Mutations in a nanobody directed against an archaeal Sm domain

The target is an Sm domain-containing protein from Archaea, and the sequence used here may represent a single domain of it. The site lies mainly on its β-strands and adjoining loops, where aliphatic and aromatic side chains sit among polar and charged ones.

Target sequence: MEPSRKPLNVLSRSVNSYIIIKLKDGLEYRGVMTQCDGYMNIVLEGATEYLDGQPSTNYGNVFIRGNNILYIILDAKRQVPP

Starting nanobody (VHH) sequence: EVQLVESGGGLVQPGGSLTLSCAASGFTFSSYVMAWYRQAPGKKRELVAGITSSGGTFYMDSVKGRFTISRDNAKNSVYLQMNSLRAEDTAVYYCATNGNSGVIPLDADAYDLWGQGTLVTVSS

Predicted structure:
Amino acid sequence: MEPSRKPLNVLSRSVNSYIIIKLKDGLEYRGVMTQCDGYMNIVLEGATEYLDGQPSTNYGNVFIRGNNILYIILDAKRQVPP
Amino acid sequence: EVQLVESGGGLVQPGGSLTLSCAASGFTFSSYVMAWYRQAPGKKRELVAGITSSGGTFYMDSVKGRFTISRDNAKNSVYLQMNSLRAEDTAVYYCATNGNSGVIPLDADAYDLWGQGTLVTVSS
Repeated sequence: MEPSRKPLNVLSRSVNSYIIIKLKDGLEYRGVMTQCDGYMNIVLEGATEYLDGQPSTNYGNVFIRGNNILYIILDAKRQVPP
Repeated sequence: EVQLVESGGGLVQPGGSLTLSCAASGFTFSSYVMAWYRQAPGKKRELVAGITSSGGTFYMDSVKGRFTISRDNAKNSVYLQMNSLRAEDTAVYYCATNGNSGVIPLDADAYDLWGQGTLVTVSS
């Protein structure tokens, strides 16, 4: 029938938490996820762009299309790069 | 010189259609997010639609299904096709960009280059 919705359930339970989103084009965004929908479209608050592990620009509130997402790291506020 | 120039505004009856164009010059258009904002008299500018360098789109709820944003990177242009226009769509429409390519900033202060605007009036 329909595919499993377990990843969407985990994602929705993490609303209002700090996450890291890697896009398919190689850019990474880190911020607090304030909204997500059933298509994995996401709004990040305080979103900072990372390029090659280095912060570049803070874009504030951003909308990210779900189909551009390669992966998401949840519970990221305690992850510090080496 | 780096600039954005909007065109295509005008007077139209309710239910009518218009296509707005925004021509970019002086920068690498294909790498940038482009957005359309509008400002009605006495109101704040509000994001109408945005499009990423890869073609991902965003629309405000009140225009979904009526407006379509598109881009033509060969012509350094972004377009807003506006259908089923209503009186509340009356506003000055602005094209905007920032140095980002992959996400659509939702706050106006994230955009650092703006056009001069083109007036759309929807009236019978």

All structures and effects on binding described here come from computational prediction, not from laboratory measurement. Residues are numbered sequentially along each chain, without an antibody numbering scheme.

Variant 1. G56Y places a large aromatic side chain in CDR2, where the glycine only grazes target R65. Relative to the starting design, the variant is predicted to bind worse. Y56 rests against target N67 and N68, and the backbone of binder G102 gains a hydrogen bond to target N68. These added contacts do not explain the decline, although the loop may depend on the flexibility of glycine.

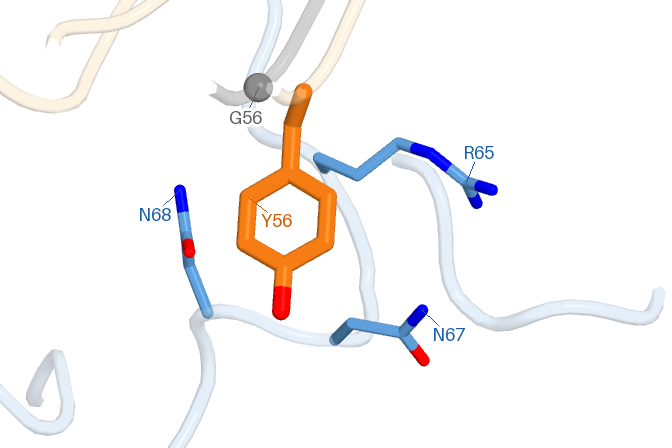
G56Y near target R65, N67 and N68, with the old side chain in gray, the new one in orange and target residues in blue. Here and below, any dashes link polar atoms that lie close in one sampled model; the text follows the consensus of the predictions, so the two can differ.

Variant 2. L106W enlarges a CDR3 leucine that lies against target V43, N61, V62 and F63 and shares a main-chain hydrogen bond with N61. Against the target, the modelled variant performs far worse than the starting design. No reliable binding geometry emerges, which suggests that the space occupied by leucine cannot accommodate an indole ring.

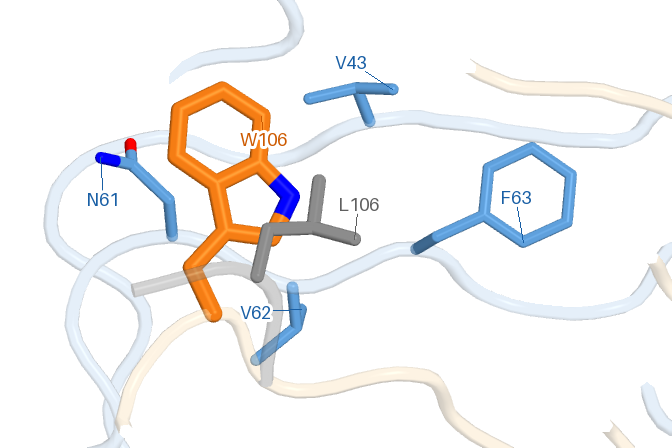
L106W with target V43, N61, V62 and F63.

Variant 3. D107E lengthens a CDR3 aspartate that touches target N61 and hydrogen bonds to both its backbone and its side chain. Under this mutation, the computed affinity hardly moves, and the starting design is retained. E107 loses the bond to the backbone but keeps the other interactions, so a longer acidic side chain appears to serve about equally well.

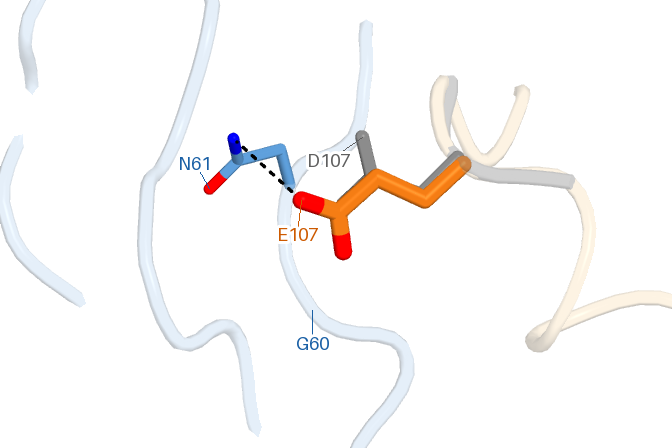
D107E beside target G60 and N61.

Variant 4. N98Y replaces a CDR3 asparagine that makes marginal contact with target Y59. With this mutation, the predicted association deteriorates sharply. The nanobody can no longer be placed on the target with confidence. So small an original contact does not account for this, but the bulky ring may disturb the shape of CDR3.

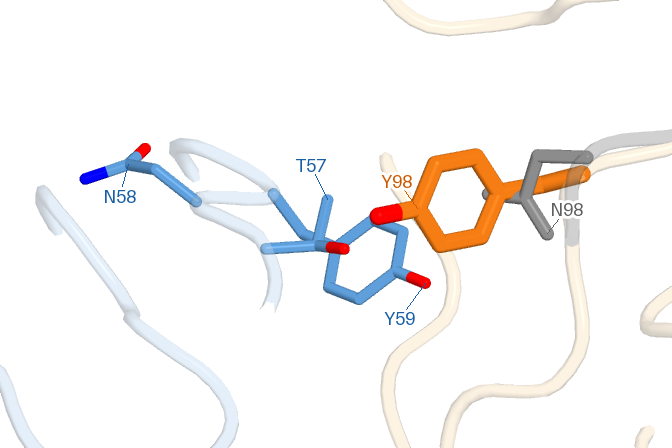
N98Y, superimposed on the earlier design's pose, with target T57, N58 and Y59.

Variant 5. N100F alters a CDR3 residue that hydrogen bonds to target Y29 and lies against target Y59, to which its backbone also bonds. Of the two designs, the better predicted binder is the starting one. F100 finds no stable contact, and binder D107 stops packing against target N61, although binder S54 gains a hydrogen bond to target N68. Position 100 probably needs a side chain that makes polar interactions, which a phenyl ring cannot readily supply.

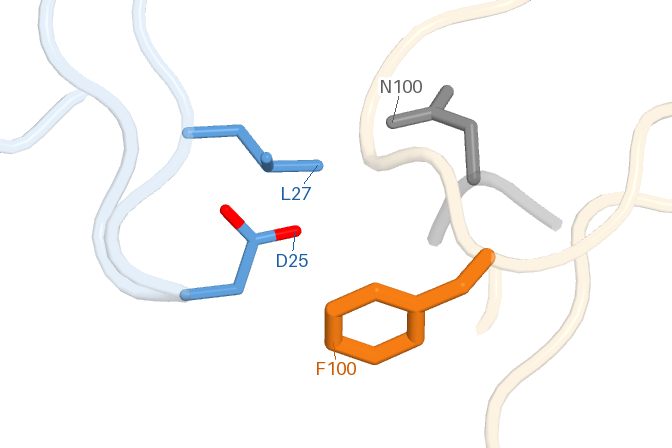
N100F near target D25 and L27, with the old binder superimposed on the new pose.

Variant 6. S54T in CDR2 is combined with N100T and S101P in CDR3. Beforehand, S54 brushes target N68, N100 engages target Y29 and Y59, and S101 has no consistent partner. Relative to the starting design, the variant is expected to bind about the same, and it is not kept. T54 has no stable contact, and P101 just reaches target D25. T100 keeps the hydrogen bond to Y29 and the packing against Y59, but not the backbone bond. Threonine may thus stand in for asparagine, though the three effects could also offset one another.

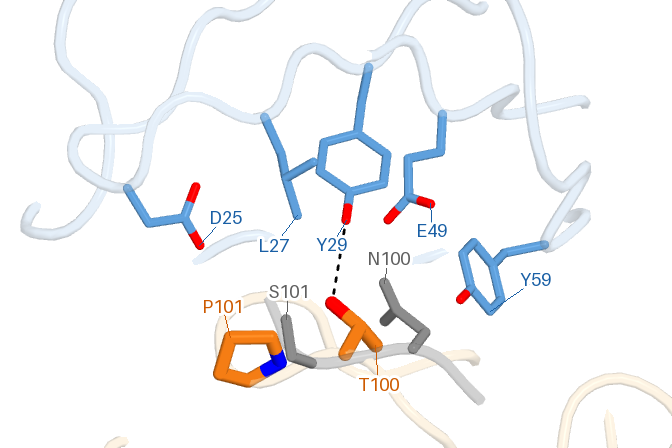
N100T and S101P with target D25, L27, Y29, E49 and Y59.

Variant 7. V103W changes a CDR3 valine seated against target Y29, V62 and I64. In the prediction, this variant performs far worse than the starting design and adopts no dependable binding mode. The patch is hydrophobic, but tryptophan is probably too large to fit between it and the loop.

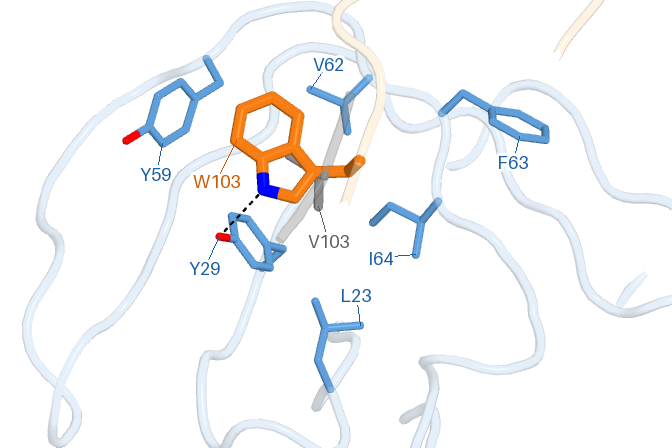
V103W among target L23, Y29, Y59, V62, F63 and I64.

Variant 8. V103I adds one carbon to the same valine, next to target Y29, V62 and I64. Under this mutation, the predicted affinity moves upward, and the variant becomes the best design so far. I103 preserves the valine's contacts and also reaches target Y59. A modest extension that keeps the β-branched shape seems to fill spare room without the crowding inferred for tryptophan.

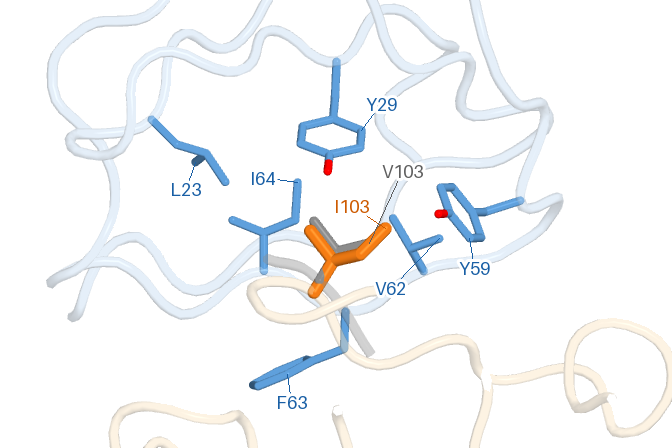
V103I among target L23, Y29, Y59, V62, F63 and I64.

Variant 9. D107H, made with V103I in place, removes the carboxylate that hydrogen bonds to the backbone and side chain of target N61. With histidine here, the modelled association weakens greatly. H107 still touches N61 but forms neither bond. Since glutamate is tolerated, the likely requirement is an acidic group that can accept a hydrogen bond from N61.

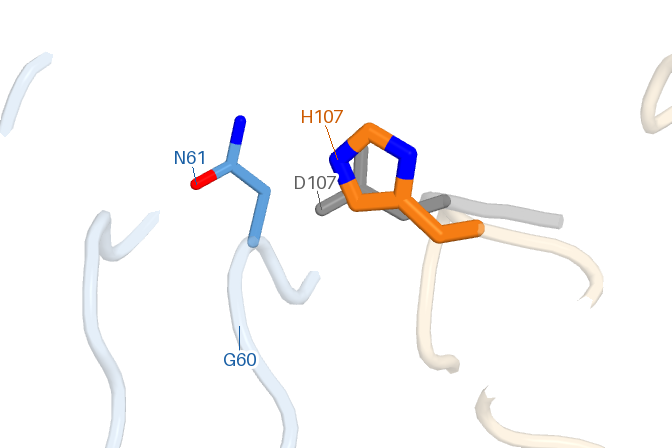
D107H beside target G60 and N61.

Variant 10. F58Y in CDR2 accompanies N100R and G102L in CDR3. In the best design so far, F58 lies against target F63, N100 rests on target Y59, and G102 skims target L23 and N68. Of the two designs, the better predicted binder is the variant, and all three mutations are carried forward. Y58 stays on F63, while R100 packs along target E49 and Y59, forming a salt bridge with the former and a hydrogen bond with the latter. L102 covers target L23, D25 and N68. Elsewhere, binder S54 gains a hydrogen bond to N68, and binder D107 loses its packing against target N61. The charge pair and the added leucine surface are both plausible contributors, but this variant does not separate them.

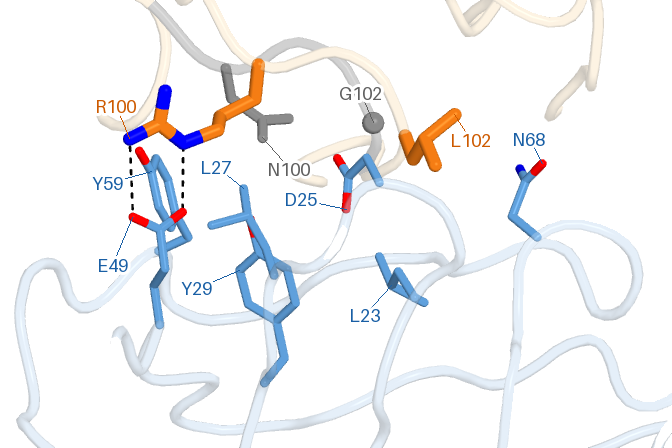
N100R and G102L with target L23, D25, E49, Y59 and N68.

Variant 11. R100Y exchanges the arginine that engages target E49 and Y59 for a neutral aromatic residue. Relative to the best design so far, the variant is predicted to bind far worse. Y100 still lies against Y59 but loses the hydrogen bond to it and all contact with E49. Binder T57 also loses a backbone hydrogen bond to target R65, while binder D107 again packs against target N61. The result suggests that the charge and reach of arginine matter considerably in this design.

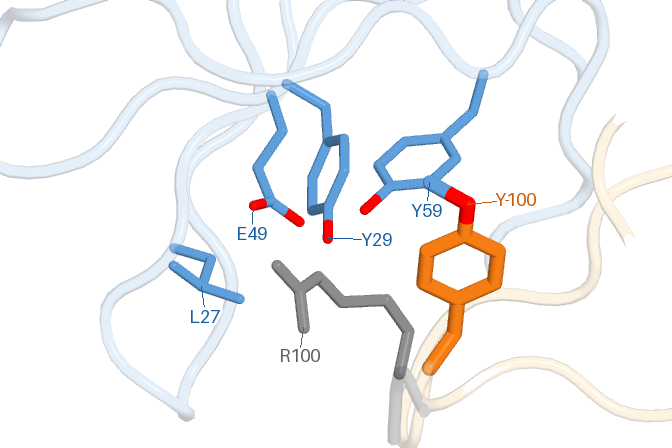
R100Y with target L27, Y29, E49 and Y59.

Variant 12. Y32R changes a CDR1 tyrosine that has no persistent contact with the target. Under this mutation, the computed affinity rises, and the variant becomes the best design so far. R32 has no persistent contact either, so direct interactions do not explain the gain. An effect on loop conformation or long-range electrostatics is possible.

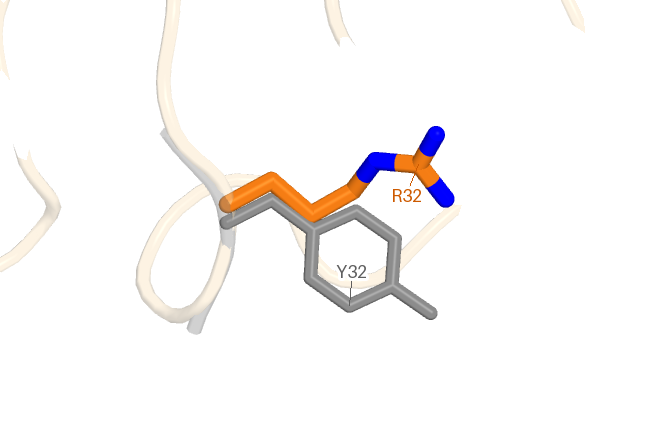
Y32R, with no target residue near enough to be drawn.

Variant 13. L106S puts a small polar residue in place of the leucine that contacts target V43, N61, V62 and F63. With serine here, the association is predicted to deteriorate. S106 keeps the main-chain bond to N61 and adds a hydrogen bond to that residue's backbone, but the hydrophobic packing disappears. Binder P105 now meets target V62, and binder D107 loses its hydrogen bonds to N61. Together with L106W, this suggests that the position needs a nonpolar side chain of intermediate size, which may also hold D107 in place.

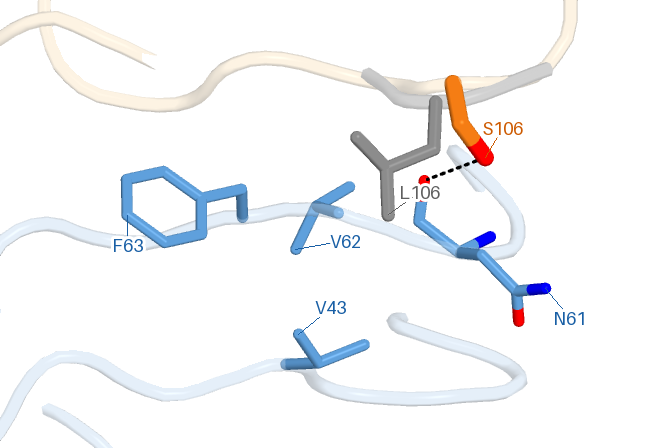
L106S with target V43, N61, V62 and F63.

Variant 14. Y58M in CDR2 is combined with N98F and I104S in CDR3. Y58 and I104 both lie against target F63, with I104 also bonded to it main chain to main chain, while N98 lightly touches target Y59. Of the two, the best design so far is by a wide margin the better predicted binder. The variant yields no trustworthy complex. Reduced packing around F63 could be responsible, as could an aromatic residue at position 98, in keeping with N98Y, but no single mutation can be blamed.

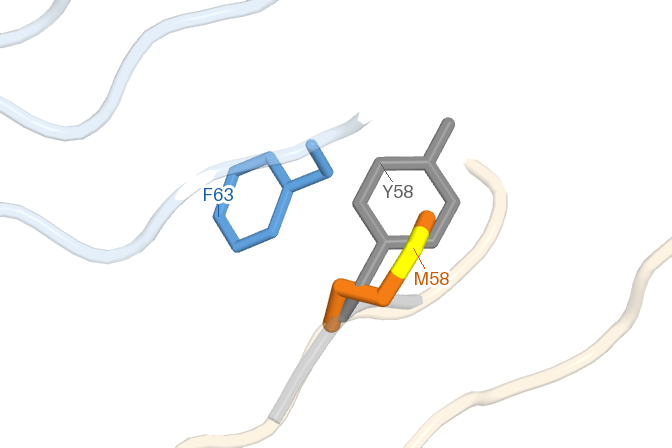
Y58M beside target F63, with the variant superimposed on the earlier design's pose.

Variant 15. R100Y is made in the design carrying Y32R, where R100 touches target L27 in addition to its interactions with target E49 and Y59. Relative to that design, the variant is expected to bind far worse. Y100 retains only a glancing contact with Y59. The same outcome in two backgrounds supports the inference that tyrosine cannot replace the salt bridge and hydrogen bond of arginine.

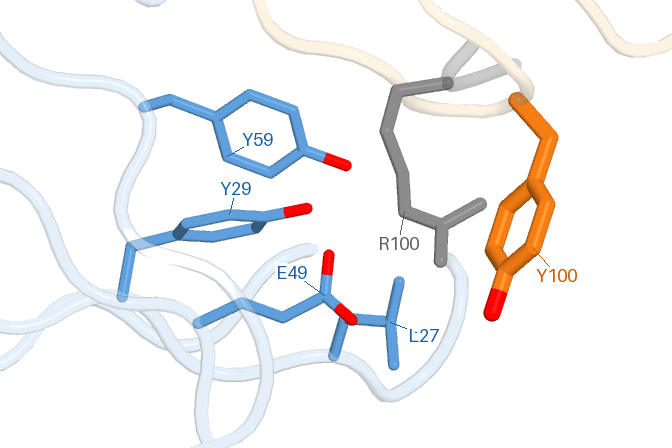
R100Y shown with target L27, Y29, E49 and Y59.

Variant 16. T52S, T57E and Y58D all fall in CDR2. T52 grazes target N68, T57 grazes target F63 and R65, and Y58 rests on F63. Against the target, the modelled variant performs worse than the best design so far and is not kept. Each new residue has the same partners as its predecessor, and E57 forms no salt bridge with R65, so the contacts offer little explanation. Trading an aromatic ring for a carboxylate beside the nonpolar F63 may be unfavorable, but that change is not tested alone.

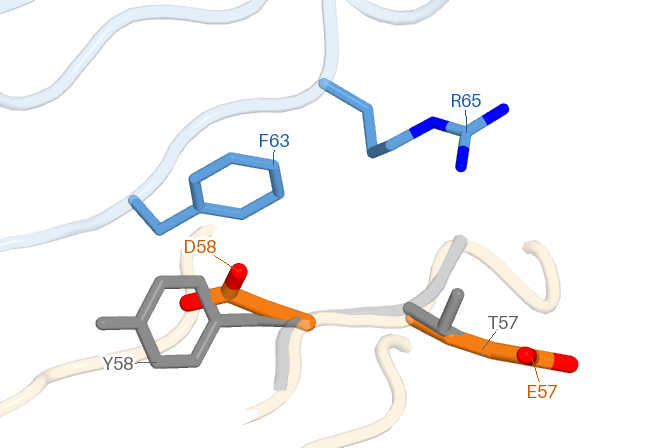
T57E and Y58D with target F63 and R65.

The best design overall is variant 12, which carries Y32R, F58Y, N100R, G102L and V103I. It is predicted to bind far better than the starting nanobody, and its interface is modelled with confidence.

Final sequence: EVQLVESGGGLVQPGGSLTLSCAASGFTFSSRVMAWYRQAPGKKRELVAGITSSGGTYYMDSVKGRFTISRDNAKNSVYLQMNSLRAEDTAVYYCATNGRSLIIPLDADAYDLWGQGTLVTVSS

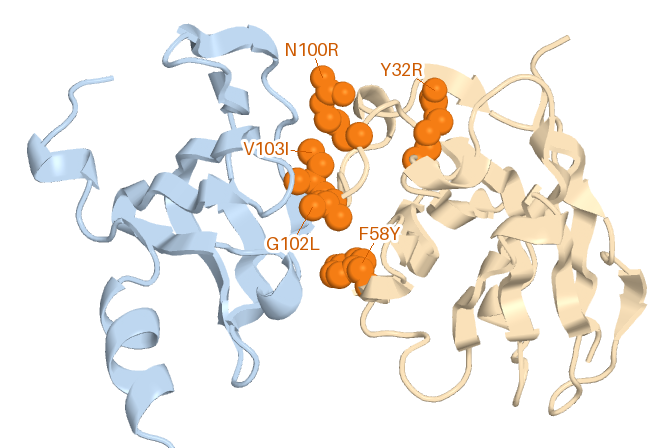
The whole final complex, with the target in pale blue, the binder in pale orange and side chains that differ from the start as orange spheres.

For this target, the predictions favor an interface carried by CDR3, with the backbones of binder I104 and L106 paired to target F63 and N61. Around this pairing they favor medium-sized aliphatic side chains: isoleucine at binder position 103, against target Y29, Y59, V62 and I64, and leucine at binder position 106, against target V43, V62 and F63. The preferred polar residues on the binder are arginine at 100, which pairs with target E49, and aspartate or glutamate at 107, which hydrogen bonds to target N61.

In the favored design, binder L102 also lies against target D25 and N68, binder S54 bonds to N68, and binder Y58 sets an aromatic ring on target F63, although their individual contributions are unresolved. Arginine at binder position 32 is favored without a steady contact. The predictions argue against tryptophan at binder positions 103 and 106, serine at 106, histidine at 107, phenylalanine or tyrosine at 100, and tyrosine at 56 or 98.